Mutating a minibinder against a Bacillus swezeyi JAB domain protein

The target is a JAB domain-containing protein from Bacillus swezeyi.

Target sequence: MGFDKQSAERILAACSMIVYFLNSIEEPQTISSMQDATNFFLYLQLEDQRHCNVAFLNHKNMVITKKTMLIGDSSKILLSECEILSEALKIRANSVVYAFNHTSGDPTPTVEEIQFAKSLYKAGQVVGVELLDQIIIGN

Starting binder sequence: PSWFLIRTPPNDVEDRDGQRIFPFYLFPVDTDDPPHRFEYYIDTGAVEAEPGANPDYADEARREAERRLQ

Here is the predicted structure of the unmutated complex.
Amino acid sequence: MGFDKQSAERILAACSMIVYFLNSIEEPQTISSMQDATNFFLYLQLEDQRHCNVAFLNHKNMVITKKTMLIGDSSKILLSECEILSEALKIRANSVVYAFNHTSGDPTPTVEEIQFAKSLYKAGQVVGVELLDQIIIGN
Amino acid sequence: PSWFLIRTPPNDVEDRDGQRIFPFYLFPVDTDDPPHRFEYYIDTGAVEAEPGANPDYADEARREAERRLQ
């Protein structure tokens, strides 16, 4: 007994429609609680290098996008505080949430991470971008 | 407020001997004071600080923890 070509094509078309439908009902991520922020960044626990990732949120706390500002040691800065806030203004983000991961497992903030938090907060206040949460994940 | 609270997931809330504990680092924004680790005991409202922490920050640590846990 064989599968005729027309039936196979209909099945493939239906599968394609199902995949498209599932993708179209994927809700935008929101970060409106402490647990939401944790869930959004917990994947960093799996990274084998240090990262700092920033989520940009609109006024409804929906994630517009996320960007990686750091991979590896601190000498590989991909985005500075100024560049983060510039991006926030370009995409009209209302606020940011960020996370570092520490591959050592020790979540103690470094001096650099503390200075980053202060710098981002102070500059964000000037330009109207709120820093909602800051997280360090110990792997 | 001029305070930053840094959270350390995945254990936002730990269970320790039947008590729920929220650990965090707290530091002031406007000074060069170092961060210190605190533990907020959710069921009692008590705050424990790491050795050497500035005891004057305990009330602020409690307020910040309570604000985050609402």

Every structure and every effect on binding here comes from computational prediction, not from measurement.

The first candidate is D12E. Binder D12 sits in a loop, where it touches and hydrogen bonds to T38 on a target helix. The modeled complex suggests that D12E loosens binding relative to the starting design, which remains the baseline. E12 keeps the hydrogen bond but now leans on target M34 instead of T38, and binder S2 picks up target Y121. The extra methylene probably makes the side chain too long to sit neatly against T38.

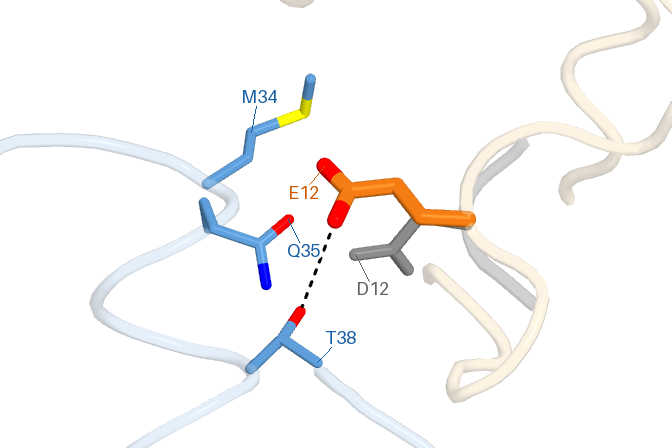
D12E near target M34, Q35 and T38, with the old side chain in gray, the new one in orange and target residues in blue. The close-ups each come from a single predicted structure, whose polar contacts are dashed; the text goes by what most predictions agree on, which may be fewer bonds.

Next is R7K, in the binder's first strand. The R7 side chain lies against target M34 and I135, hydrogen bonds to T38 and the M34 backbone, and forms a salt bridge with D133. Its backbone pairs with target Q134 and I136. The prediction is that R7K lowers affinity sharply, and the baseline stands. The model cannot place this binder with confidence. Lysine keeps the charge, but its single amine probably cannot serve the several partners that arginine's broad guanidinium group reaches.

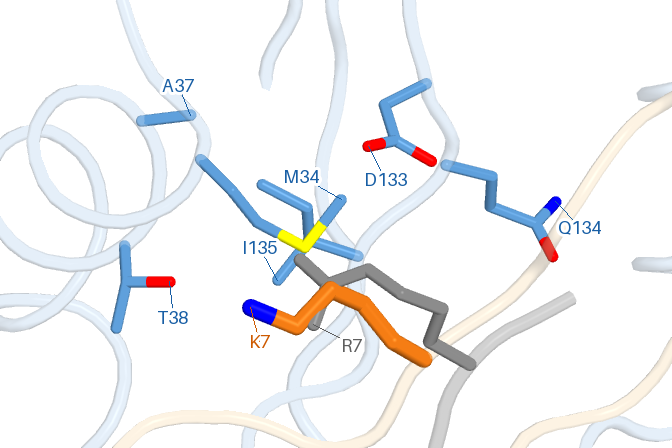
R7K with target M34, T38, D133, Q134 and I135.

I6L changes the neighboring strand residue, which rests against target P109, Q134 and I136. In the model it seems to hurt binding and is not kept. L6 still reaches Q134 and I136 but loses P109. Isoleucine branches closer to the backbone, which may both suit the strand and put its bulk within reach of the proline.

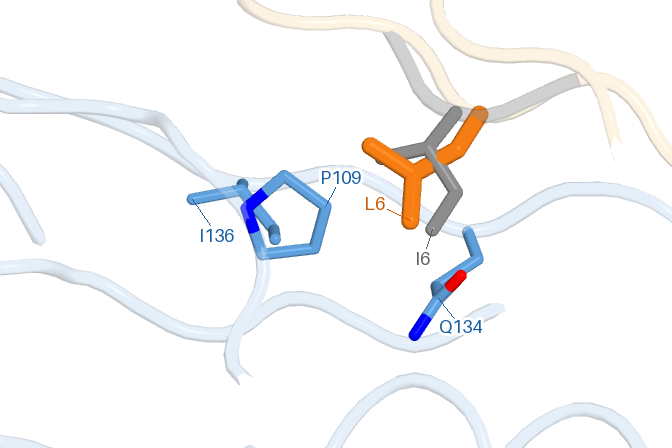
I6L with target P109, Q134 and I136.

F22L is in the binder's third strand, where the phenyl ring lies against target M34. Its predicted effect on binding, judged against the baseline, is a reduction, so F22 stays. L22 makes no lasting contact with the target. Methionine sits well against aromatic rings, and the smaller leucine likely falls short of it.

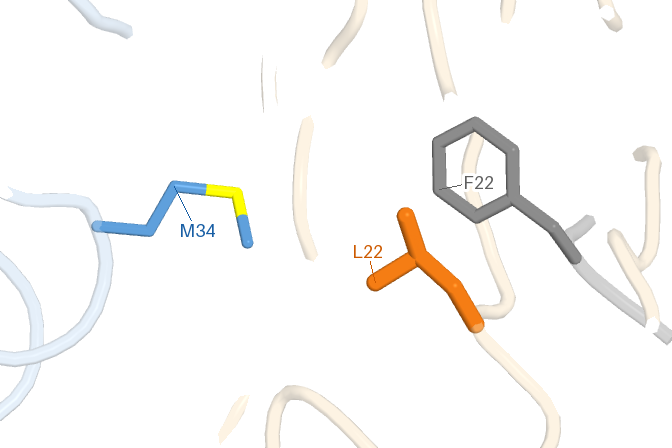
F22L beside target M34.

F4W alters a first-strand residue that contacts target A117, Y121, L131 and Q134. The modeled complex suggests that F4W tightens binding, and it becomes the baseline. W4 gives up A117, keeps the others, extends to L132 and D133, and hydrogen bonds to Q134. Elsewhere, binder F27 gains target A117, while binder V29 and the D33 backbone engage target K118. The benefit could come from the indole itself or from the way its neighbors settle against the target helix.

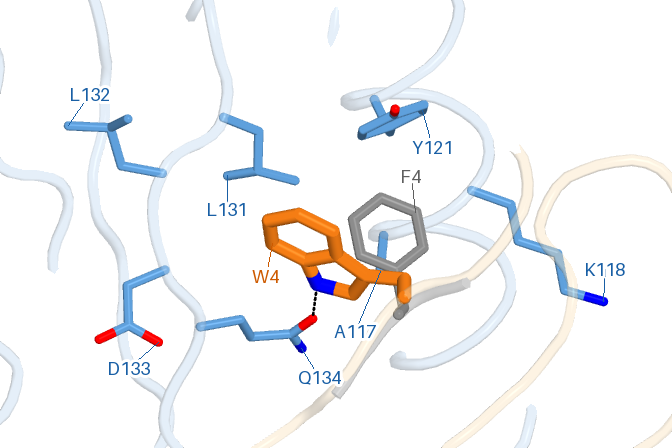
F4W with target A117, Y121, L131, L132, D133 and Q134.

R68L, on the binder's helix, replaces an arginine that forms a salt bridge with target D133. The prediction for this candidate is much lower affinity, and it is dropped. L68 touches target M34 instead, as does binder D12, and binder S2 hydrogen bonds to target Y121. These additions apparently cannot make up for the lost charge pair, which suggests that D133 benefits from R68 even with R7 present.

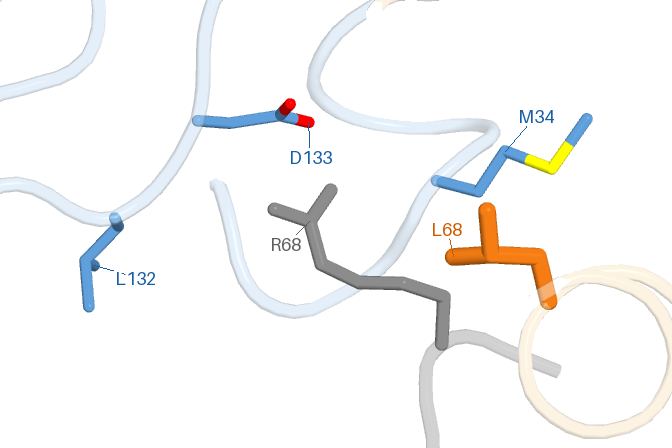
R68L with target M34, L132 and D133.

D32S changes a binder loop residue that only grazes target K118. It is predicted to hurt binding and is not carried forward. S32 is just as marginal a contact, so the contacts do not explain the result. One possibility is that aspartate's negative charge attracts the lysine at a distance.

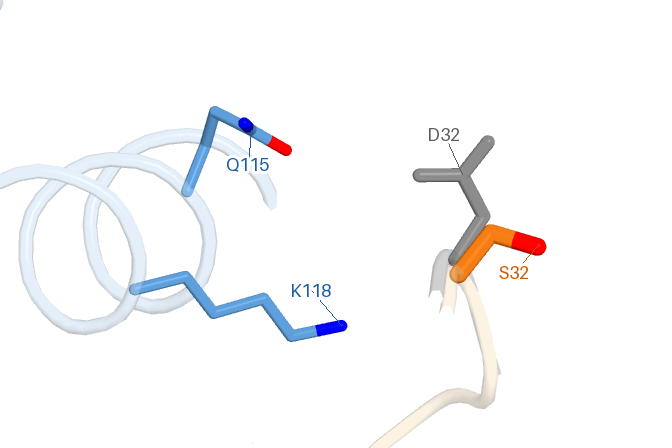
D32S near target Q115 and K118.

T8V swaps a hydroxyl for a methyl in the first strand, where binder T8 touches target P107. Against the baseline, the computed effect is a reduction in binding, so T8 stays. V8 still touches P107, but binder F27 loses target A117. The two side chains have nearly the same shape, so the hydroxyl may matter, although no hydrogen bond from it to the target is seen.

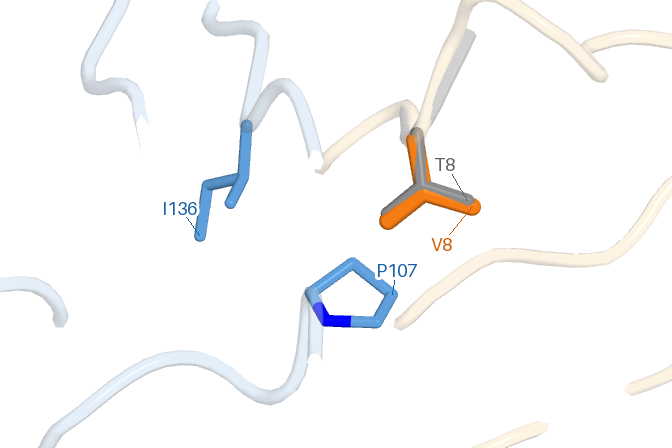
T8V with target P107 and I136.

D12K reverses the charge of the binder loop residue that hydrogen bonds to target T38. The modeling suggests that D12K greatly loosens binding, and the baseline is unchanged. No reliable bound arrangement emerges. Taken with D12E, this implies that a longer side chain fits poorly here, and that a positive one, perhaps crowding the binder's own R7 at T38, fits worse still.

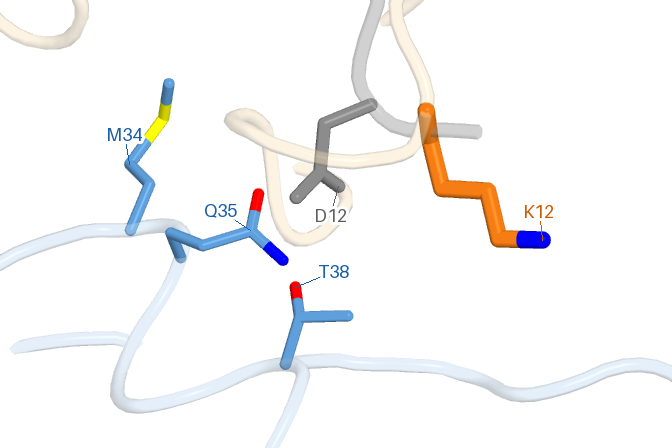
D12K, overlaid on the earlier design's pose, with target M34, Q35 and T38.

L69K is near the end of the binder's helix, where leucine just brushes target M34. The mutation is predicted to lower affinity steeply and is set aside. Here too the docking is uncertain. So faint a contact hardly explains so large an effect, though a charge may be unwelcome beside the methionine, or L69 may help hold the helix against the rest of the binder.

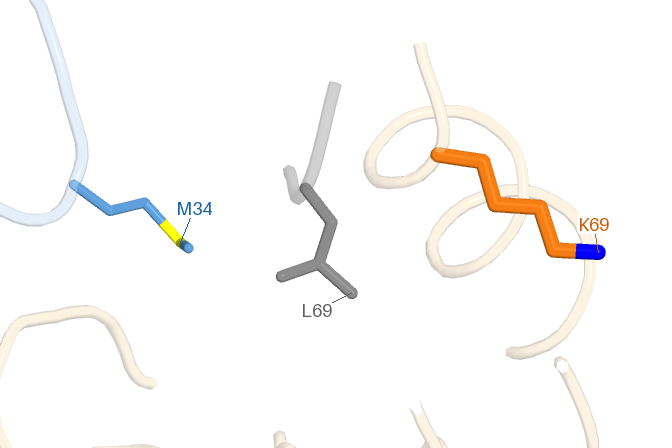
L69K, overlaid on the earlier design's pose, beside target M34.

F22Y adds a hydroxyl to the binder ring that lies against target M34. In the model it seems to hurt binding badly, and F22 is retained. Y22 still contacts M34, while binder V29 loses target K118, too small a change to account clearly for the drop. The hydroxyl may be crowded or lack a partner. Alongside F22L, this points to a site that prefers a wholly nonpolar aromatic ring.

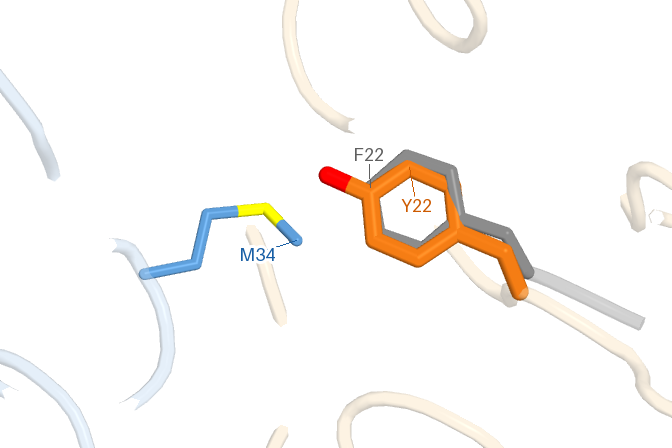
F22Y beside target M34.

W4L replaces the binder tryptophan that spans target Y121 and L131 through Q134 and hydrogen bonds to Q134. Its predicted effect on binding, judged against the baseline, is an improvement, and it is carried forward. L4 contacts only A117 and Y121 on the target helix. Binder S2 gains a hydrogen bond to Y121, while the links from binder V29 and D33 to target K118 disappear. Leucine thus outranks tryptophan, which outranked phenylalanine, so neither size nor breadth of contact explains the order. A compact aliphatic group may simply sit against this helix with less strain.

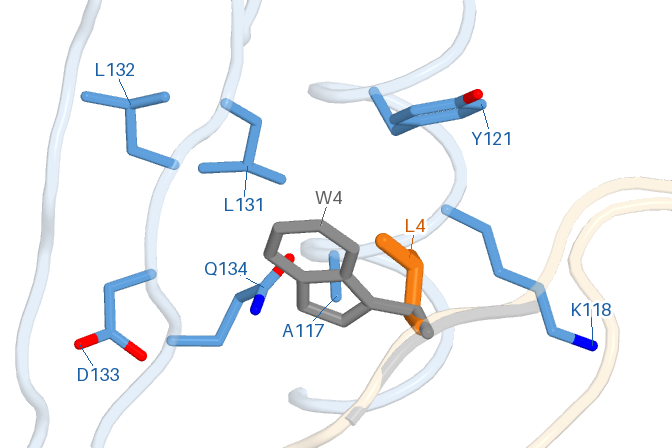
W4L with target A117, Y121, L131, L132, D133 and Q134.

P9G is at the end of the binder's first strand, where proline rests against target T38 and I135. The modeled complex suggests that P9G tightens binding, making it the new baseline. G9 forms backbone hydrogen bonds with target I136 and G138, and binder D12 nestles against target T38 again. Proline has no amide hydrogen and a constrained backbone. Glycine supplies that hydrogen and the freedom to turn, which probably lets the pairing with the target strand run further.

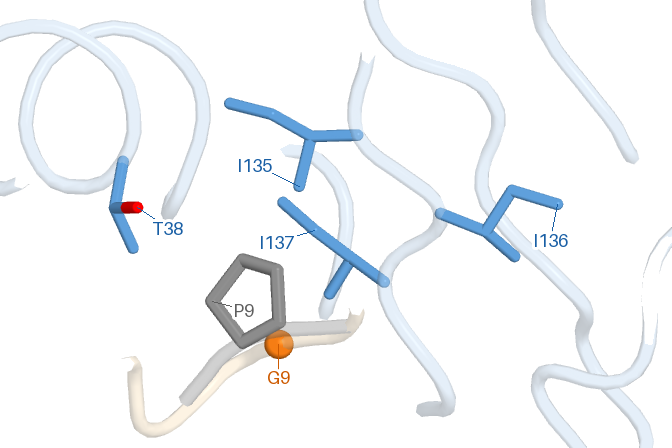
P9G with target T38, I135, I136 and I137.

R7Q puts a neutral amide in place of the binder arginine, which contacts target M34, D133 and I135, hydrogen bonds to T38 and the M34 backbone, and forms a salt bridge with D133. The prediction is that it lowers affinity, so the baseline holds. Q7 preserves those hydrogen bonds, the M34 and I135 contacts and the strand pairing, and binder D12 gains M34. What goes missing is the interaction with D133, the likely cause. Since lysine also fared poorly, charge alone does not seem sufficient.

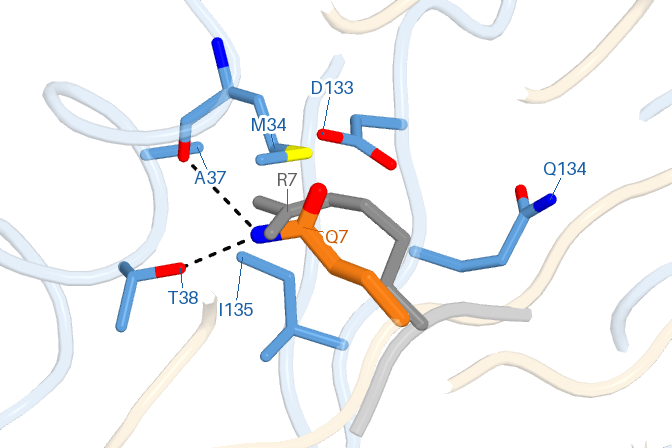
R7Q with target M34, T38, D133, Q134 and I135.

R7L makes the same position nonpolar, replacing the arginine that links target M34, T38, D133 and I135. In the model it seems to hurt binding and is not adopted. L7 still lies against M34, D133 and I135 and keeps its backbone pairing, but the side-chain hydrogen bonds and salt bridge are gone. Binder R68 makes closer contact with D133, and binder L5 loses its backbone hydrogen bond to target Q134. Of the residues tried, only arginine appears to combine the reach, charge and hydrogen bonding this site favors.

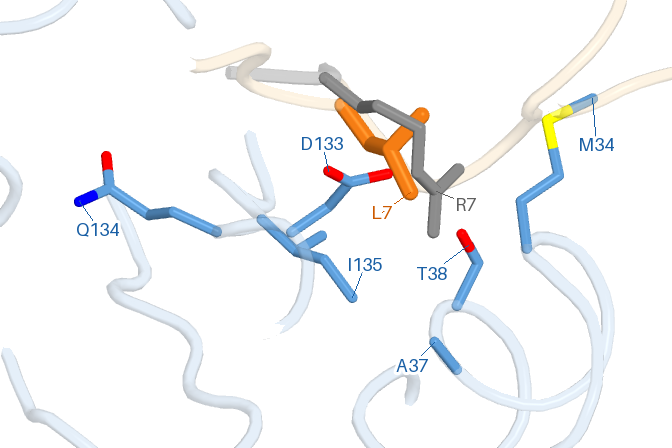
R7L with target M34, T38, D133, Q134 and I135.

D12G removes the binder side chain that touches and hydrogen bonds to target T38. The computed effect relative to the baseline is a reduction in binding, and D12 stays. G12 hardly reaches T38, and binder G9 loses its backbone hydrogen bond to target G138. Aspartate may therefore both anchor the loop and steady the end of the strand. It outperforms the longer, the positive and the absent side chain alike.

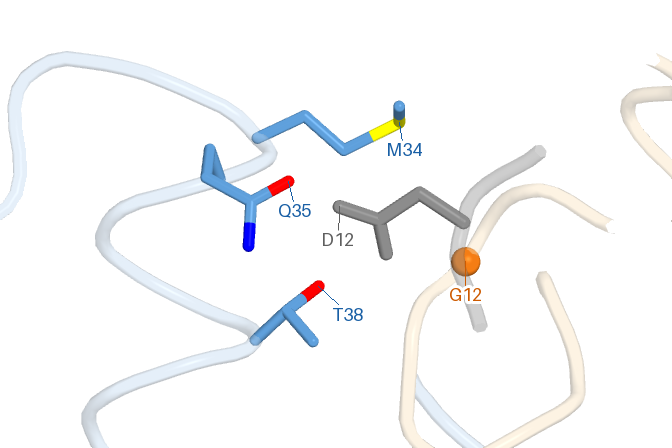
D12G near target M34, Q35 and T38.

The best design overall is F4L+P9G, with position 4 reached by way of tryptophan. It is predicted to bind far better than the starting design, and its modeled interface is confident.

Final binder sequence: PSWLLIRTGPNDVEDRDGQRIFPFYLFPVDTDDPPHRFEYYIDTGAVEAEPGANPDYADEARREAERRLQ

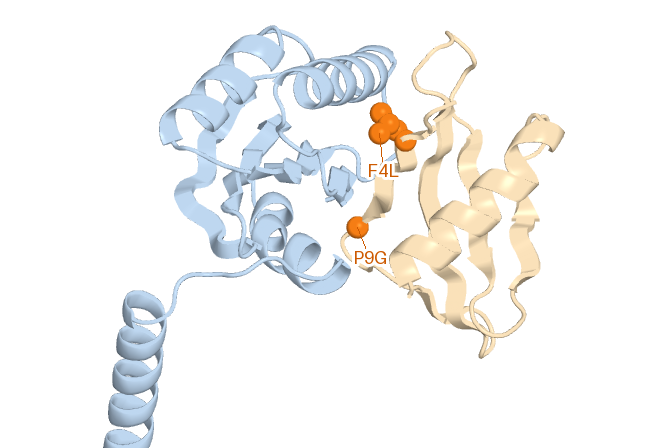
The final complex, with the target in pale blue, the binder in pale orange and the side chains that differ from the start as orange spheres.

The predictions favor a binder that lays a strand along target Q134 to G138, hydrogen bonding through the backbone at binder positions 5, 7 and 9. Glycine suits position 9 better than proline. Along that strand, they favor leucine at 4 against target A117, K118 and Y121, isoleucine at 6 against P109 and I136, and threonine at 8 beside P107.

The polar center of the interface is target D133 and T38. The models prefer arginine at both binder 7 and 68 for D133, and a short aspartate at 12 for T38. Beside these, target M34 is best met by nonpolar F22 and L69. Binder Y25 covers target T108 and P109, and F27, V29 and P35 cover the helix from I114 to K122, though these positions are untested.

The predictions weigh most heavily against lysine at 7, 12 or 69, tyrosine at 22 and leucine at 68. Even mild-looking swaps such as I6L, T8V, D12E and D32S come out worse, so similar chemistry is no guarantee of a similar fit on this surface.